# Minibinder substitutions against TusD

The target is sulfurtransferase complex subunit TusD from Thalassotalea.

Target sequence: MKTIAVMITSSPLSNLTATSIALVEQLAARYDTEVIGVFFYQEGALNASASTAIPADEYQTIKQWQTLHQAHSIPLHLCITAAEKRGLSDDWQDSTNILPEFTVSGLGEFVSLYSAADQVIQL

Starting minibinder: SNKEYVDKALEAKGLTQEQKMELVEVIIESGLFYNLRDILEEAQEKGLTFEERWSIVEKVVNQ

Predicted starting complex, target first:
């Protein structure tokens, strides 16, 4: 069993992000690999936004991350510093615009993922 | 080695934000971190199929 951590730096509006989601799903479906976490950094932090409105006739990037998390129990780690720079907060007067499937983390969690995984791949 | 540096830094608790950023940069520069973003983006722009793009990732995983 090979453990893999994934870093995502592309926004939910990037054409690459749909590919990245499908690749993570394929990794999780392999019998010989386990995706132990996905870390959302830089523009990737926007994938965790509850405020993003993707038109219904376009690829539902954010829903696909939620589905991936639910189907495979993959932890979705959101870098709090990257999120705050982009208007996301988990502690703004008893409310949050961060989706509940994302765990608010920091760069220390990425370092922990790096240490725990056999491979780290940026998609 | 960069791996020994990273392992020792992980044993140190209470890292500042600056120390965490430095560690991320070392991890990225060490080659222990496969950045496939650019090659996958180029492959997608050139019209490679999902199976062809997956084969890029599979080669890294099978190393």
């Amino acid at each position: 069993m090979k453990t893999i951590a994934v870093m995502i730096t592309s926004s939910p509006l990037s054409n690459l992000t749909a590919t990245s989601i499908a690749l993570v799903e394929q990794l999780a479906a392999r019998y010989d690999t386990e995706v132990i976490g996905v870390f959302f950094y830089q523009e990737g932090a926007l994938n965790a936004s509850a405020s993003t409105a993707i038109p219904a006739d376009e690829y539902q990037t954010i829903k696909q991350w939620q589905t991936l998390h639910q189907a495979h129990s993959i932890p979705l780690h959101l870098c709090i510093t990257a999120a705050e720079k982009r208007g996301l907060s988990d502690d703004w007067q008893d409310s949050t615009n961060i989706l509940p499937e994302f765990t608010v983390s920091g760069l220390g969690e990425f370092v922990s993922l790096y240490s725990a995984a056999d491979q780290v791949i940026q998609l | 080695s960069n791996k020994e540096y990273v392992d020792k830094a992980l044993e140190a608790k209470g890292l500042t934000q600056e120390q965490k950023m430095e560690l991320v940069e070392v991890i990225i520069e060490s080659g222990l971190f496969y950045n496939l973003r650019d090659i996958l983006e180029e492959a997608q722009e050139k019209g490679l199929t999902f199976e062809e793009r997956w084969s890029i990732v599979e080669k890294v995983v099978n190393q």

All structures here are computed, and every effect on binding is inferred from those models rather than measured.

## K20Y + N62D

Binder Lys20, in helix 2, grazes target Gly108, while Asn62, in helix 4, hydrogen-bonds to target Arg30. Predicted affinity is essentially unchanged, and the starting design remains the baseline. Tyr20 packs against target Val111 and Asp62 forms a salt bridge with Arg30. Any gain may be offset by the like charge of nearby target Asp32, or by binder Arg37 losing its hydrogen bond to target Ser10.

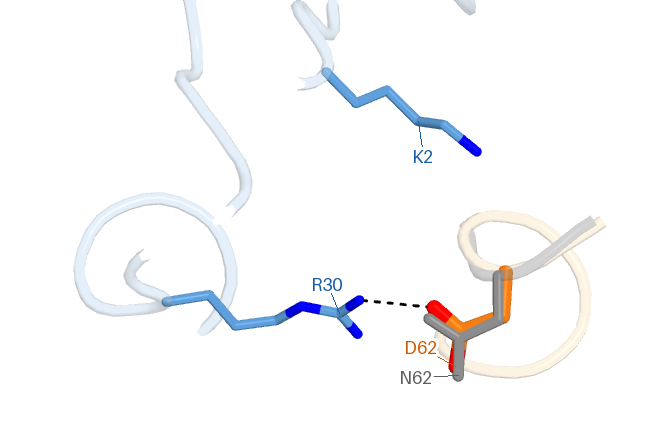
N62D beside target Lys2 and Arg30, with the old side chain in gray, the new one in orange and target residues in blue. Each close-up shows one of several predicted models, with close polar atoms joined by dashes; the text follows the consensus of the predictions, so the two can differ.

## I27S + W54S

Binder Ile27, in helix 2, rests on target Phe110 and Tyr114; Trp54, in helix 4, covers target Leu23, Gln26, Leu27 and Arg30. The mutant is a poorer predicted binder and cannot be placed reliably on the target. Two small polar serines probably leave too much hydrophobic surface uncovered, though their effects cannot be separated.

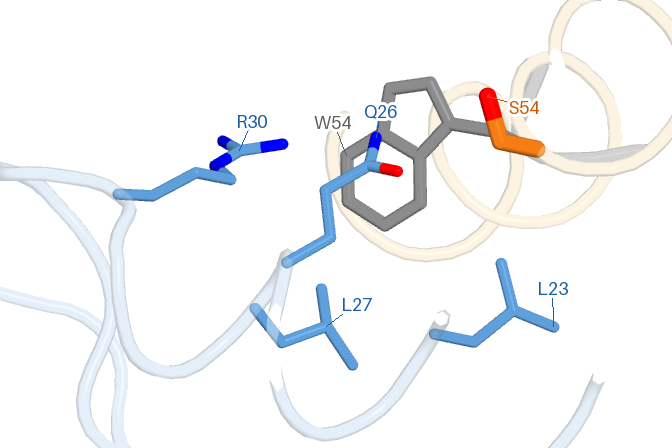
W54S with target Leu23, Gln26, Leu27 and Arg30.

## E58G

Binder Glu58 makes a salt bridge from helix 4 to target Arg30. Predicted affinity falls with glycine here, and no trustworthy pose emerges. Besides removing the charge, glycine may loosen the helix that presents Trp54 and Val57 to the target.

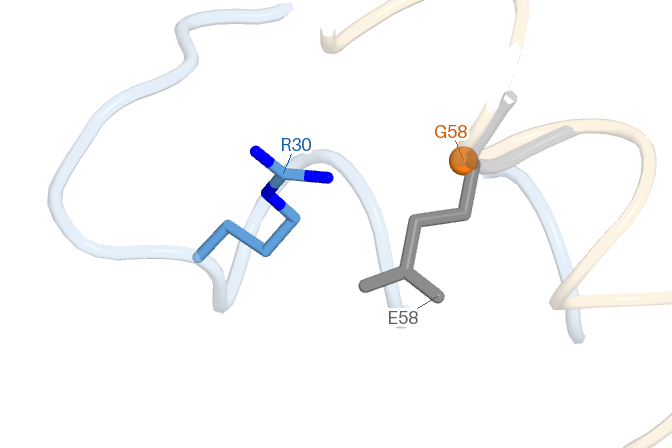
E58G with target Arg30.

## W54Y

Tyrosine replaces binder Trp54 over target Leu23, Gln26, Leu27 and Arg30. This is predicted to be damaging, and the binding mode becomes uncertain. Aromatic character alone seems insufficient: the patch probably needs the breadth of tryptophan's fused rings.

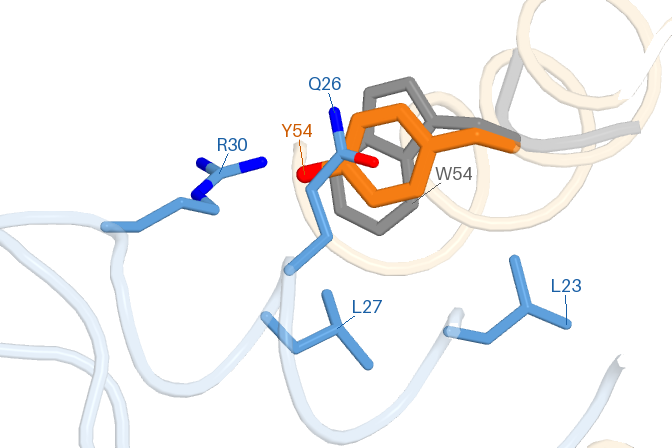
W54Y with target Leu23, Gln26, Leu27 and Arg30.

## L23F + L36I

Binder Leu23, in helix 2, touches target Val111. Binder Leu36, at the start of helix 3, packs against target Ile121 and makes a backbone hydrogen bond with Gln122. Predicted affinity is lower, with no dependable pose to inspect. Phenylalanine may crowd helix 2, or β-branched isoleucine may disturb the backbone pairing.

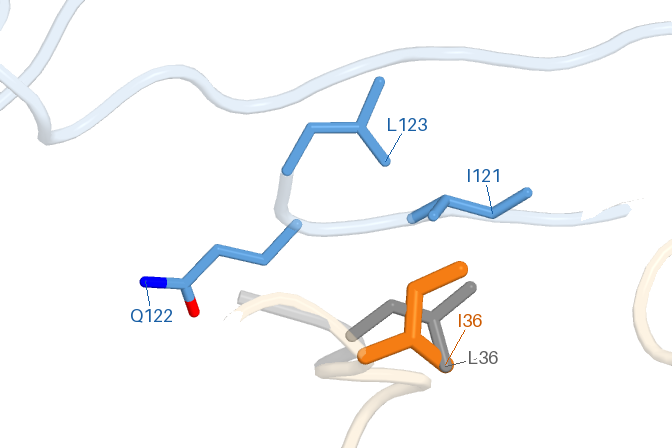
L36I with target Ile121, Gln122 and Leu123.

## L48K + N62D

Binder Leu48 lies in a loop with no persistent target contact, and Asn62 hydrogen-bonds to target Arg30. This mutant is a better predicted binder, so both substitutions enter the baseline.

Lys48 also stays clear of the target, while Asp62 takes over the Arg30 salt bridge from binder Glu58. Binder Leu36 picks up target Leu123, and Tyr34 loses target Ile121. The new charge pair is a plausible contributor, but N62D brought no net gain alongside K20Y, and neither substitution is tested alone.

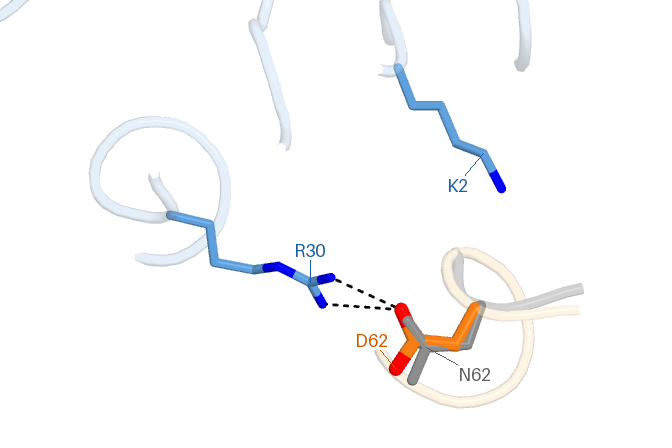
N62D with target Lys2 and Arg30.

## L23Q + V61L

Binder Leu23 contacts target Val111; Val61, late in helix 4, packs against target Ile4 and makes a backbone hydrogen bond to Lys2. Predicted affinity falls sharply.

Leu61 keeps those contacts and also reaches target Leu27, Arg30 and Thr33, but Gln23 makes no lasting contact. In helix 2, binder Val24 loses target Leu107, and Ile27 loses Phe110 and Tyr114. Either the polar glutamine or the bulkier leucine may shift this helix off its hydrophobic seat.

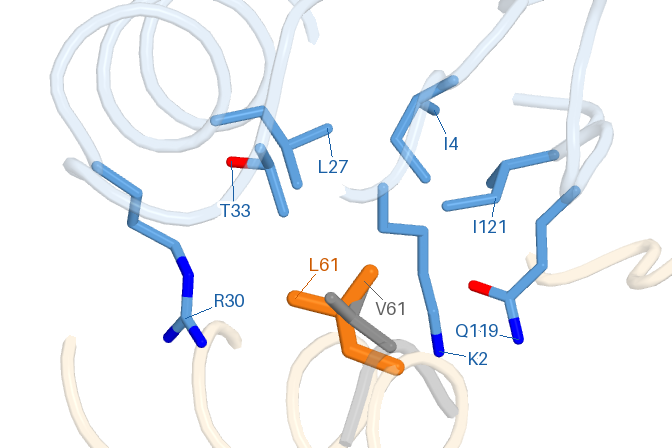
V61L with target Lys2, Ile4, Leu27, Arg30, Thr33, Gln119 and Ile121.

## K3F

Binder Lys3, in helix 1, only brushes target Tyr114. With phenylalanine there, predicted affinity is lower. The ring does pack against Tyr114, and binder Tyr34 regains target Ile121, but target Phe110 now meets binder Ile28 instead of Ile27. The extra peripheral contact may come at the cost of how helix 2 sits.

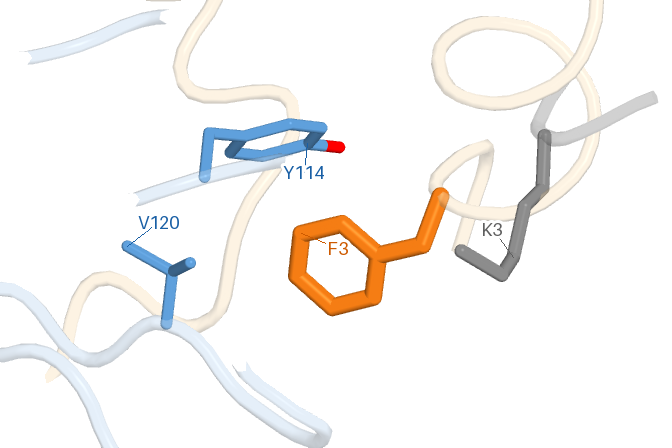
K3F with target Tyr114 and Val120, the old binder superposed on the new pose.

## M21E

Binder Met21, in helix 2, lies against target Leu107. Glutamate is predicted to be tolerated, with no gain, and the baseline keeps methionine. Glu21 still touches Leu107, presumably through its methylene groups, with the carboxylate free to face solvent.

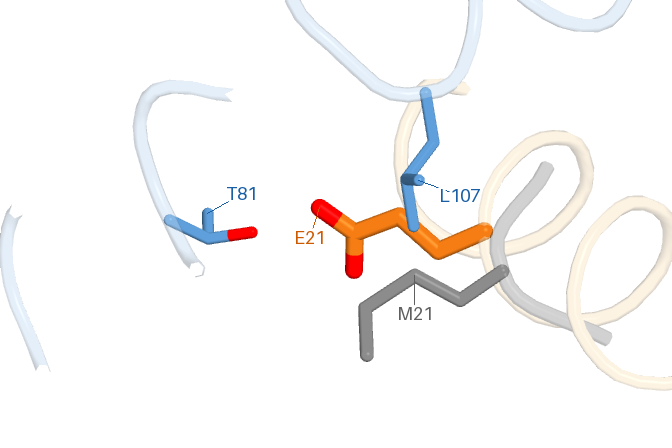
M21E with target Thr81 and Leu107.

## F33Y

Binder Phe33, in the loop between helices 2 and 3, packs against target Val120 and Gln122. Predicted affinity rises, and Tyr33 joins the baseline.

Tyrosine keeps that packing, reaches target Met7 and hydrogen-bonds to Gln122, while neighboring binder Tyr34 gains target Gln119 and Ile121. A ring with a polar tip seems to suit this partly polar site, and may settle the loop against the target's final strand.

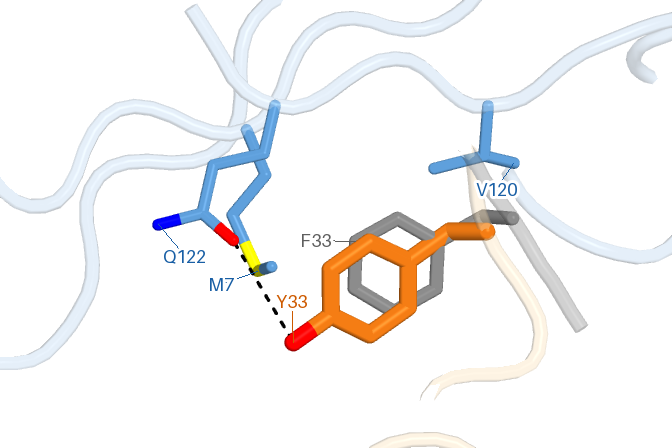
F33Y with target Met7, Val120 and Gln122.

## I27M + V61E

Binder Ile27 sits on target Phe110 and Tyr114, and Val61 packs against target Ile4, with a backbone hydrogen bond to Lys2. The mutant is a much poorer predicted binder, without a credible pose. Glutamate would push a charge toward hydrophobic Ile4, and flexible methionine may fit the aromatic patch less snugly; either could be responsible.

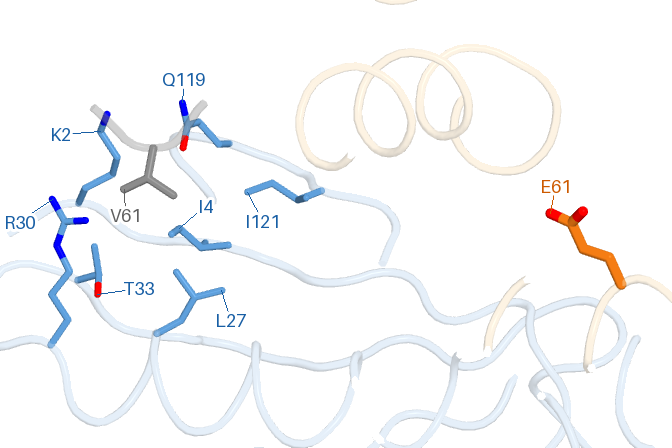
V61E superposed on the earlier design's pose, with target Lys2, Ile4, Leu27, Arg30, Thr33, Gln119 and Ile121.

## L23I + I28L

Both sites are in helix 2, where binder Leu23 now only skims target Val111 and Ile28 contacts target Tyr41. The pair is predicted to be advantageous and is carried into the baseline.

Leu28 reaches target Met7 and Phe110 as well as Tyr41, whereas Ile23 has no regular target contact. Binder Val6 and Leu32 lose their packing against target Tyr114. Leucine's branching, farther from the backbone, may fill the hydrophobic site better, although Ile23 could contribute from within the binder.

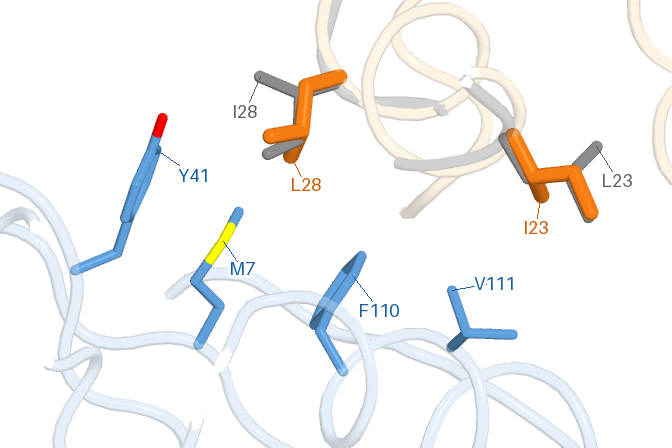
I28L and L23I with target Met7, Tyr41, Phe110 and Val111.

## K20Y + G31S

In this baseline, binder Lys20 lies across target Gly108 and Val111, and Gly31, in the loop after helix 2, has no stable target contact. Predicted affinity holds about level, and neither substitution is kept.

Tyr20 packs against target Leu107 and Gly108, while Ser31 stays off the target. Binder Lys3 and Asp7 gain hydrogen bonds to target Ser115, and Val6 replaces Leu10 on target Tyr114, but binder Leu28 loses target Met7 and Tyr41. These gains and losses may roughly cancel.

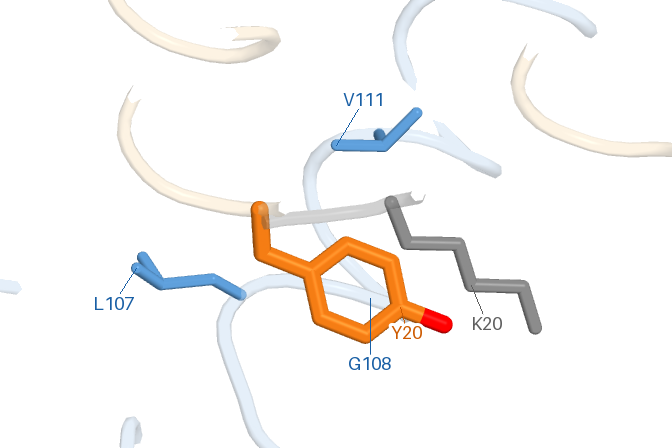
K20Y with target Leu107, Gly108 and Val111.

## K20Y

Here tyrosine alone replaces binder Lys20 over target Gly108 and Val111. The result is a poorer predicted binder. Tyr20 again leans toward target Leu107, and binder Leu28 again loses target Met7 and Tyr41. The contact changes match those of the previous mutant, so they do not explain the different outcome.

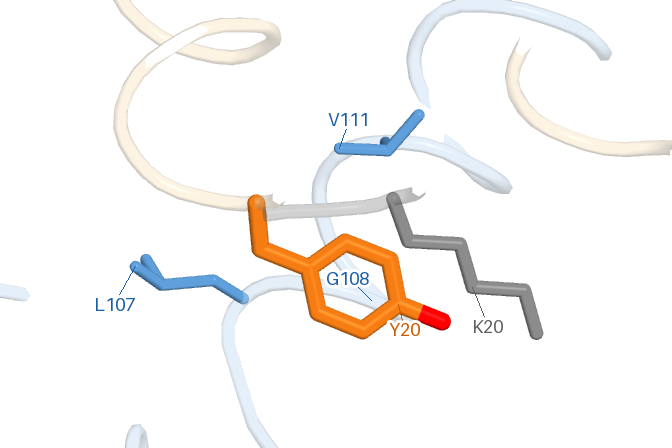
K20Y alone, with target Leu107, Gly108 and Val111.

## R53K

Binder Arg53, in helix 4, packs against target Thr19 and hydrogen-bonds to it. Predicted affinity scarcely moves, and the baseline retains arginine. Lys53 makes the same contacts, although binder Arg37 loses target Leu16. A long side chain ending in a hydrogen-bond donor appears sufficient in this background.

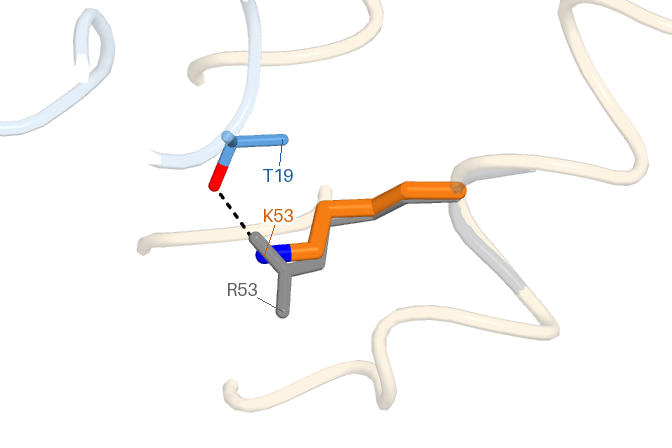
R53K with target Thr19.

## K20Y + R53K

This combination alters binder Lys20, on target Gly108 and Val111, and Arg53, on target Thr19. Predicted affinity falls. Lys53 holds Thr19 and Tyr20 lies on target Leu107 and Gly108; binder Ile23 gains target Val111, while Arg37 stops packing against target Gln122. The single mutants point to Tyr20 as the likelier cause.

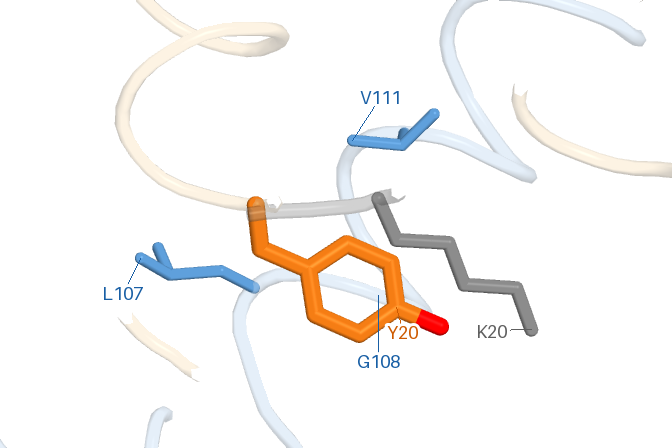
K20Y in the double mutant, with target Leu107, Gly108 and Val111.

## I23L + Y33F

These substitutions restore the starting residues at binder Ile23, which has no consistent target contact, and Tyr33, which packs against target Met7, Val120 and Gln122. Predicted affinity is far lower.

Phe33 keeps the same partners and Leu23 stays off the target. Binder Leu32 regains target Tyr114, but Lys20 loses target Gly108 and Arg37 its packing on Gln122. Such modest changes hardly account for the size of the drop. It agrees with the earlier preference for Tyr33, though that residue's hydrogen bond to Gln122 is already absent in this baseline, and position 23 may matter too.

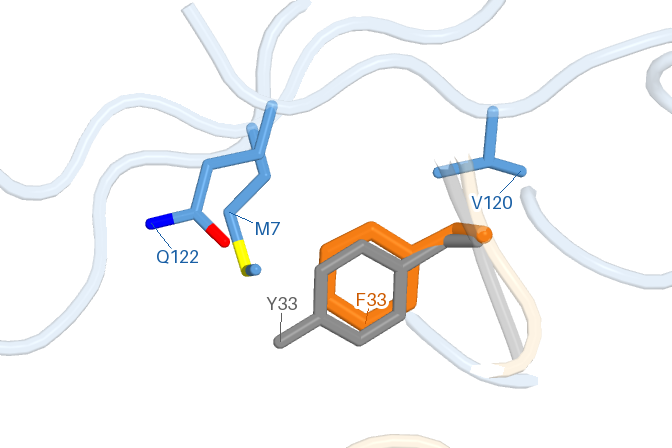
Y33F with target Met7, Val120 and Gln122.

## G31S + R53K

Binder Gly31 makes no sustained target contact, and Arg53 packs against and hydrogen-bonds to target Thr19. Together the substitutions are predicted to be damaging.

Ser31 remains off the target and Lys53 keeps Thr19. Binder Lys3 gains contacts with target Ser115 and Ala117, but Leu10, Lys20 and Leu28 lose target Tyr114, Gly108 and Met7, respectively. Since R53K alone is tolerated, serine may be altering the loop, though it shows no such cost alongside K20Y.

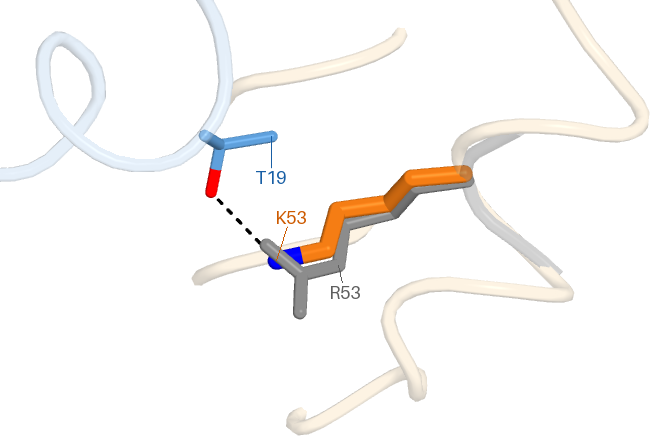
R53K in the double mutant, with target Thr19.

## The final design

The best design carries L23I + I28L + F33Y + L48K + N62D. It is a far better predicted binder than the starting design, and its interface is modelled with confidence.

Final sequence: SNKEYVDKALEAKGLTQEQKMEIVEVILESGLYYNLRDILEEAQEKGKTFEERWSIVEKVVDQ

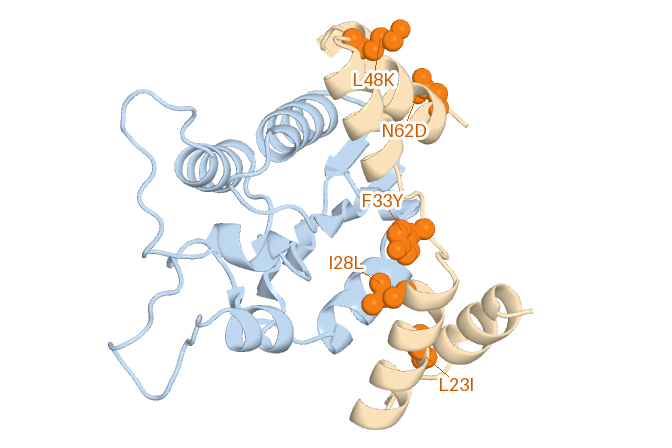
The whole final complex, with the target in pale blue, the binder in pale orange and the side chains that differ from the start as orange spheres.

## What TusD wants from a binder

The predictions favor aliphatic side chains along helix 2, where binder Val24, Ile27 and Leu28 cover a hydrophobic surface formed by target Met7, Tyr41, Leu107, Phe110, Val111 and Tyr114. At its edge, binder position 20 does best as lysine, and position 21 accepts glutamate. Ile23 is favored in company with Leu28, despite lacking a target contact.

In the middle of the interface, the models pair the backbone of binder Tyr34, Leu36 and Arg37 with target Val120 and Gln122, and prefer tyrosine to phenylalanine at binder position 33.

On the other side, they favor a broad tryptophan at binder position 54, with Leu40, Phe50 and Val57 completing the cover over target Leu23 and Leu27. Compact Val61 sits on target Ile4. Binder Gln44 and either arginine or lysine at position 53 supply hydrogen bonds to target Thr19, and an acidic residue, finally Asp62, meets target Arg30.

The predictions argue against shrinking binder Trp54, putting glycine at position 58, or adding aromatic rings at positions 3 and 20. Changes to Ile27, Leu36 and Val61 also fare poorly, though only as parts of double mutants. Extra contacts at the rim tend to bring no predicted gain when helix 2 gives up hydrophobic packing in exchange.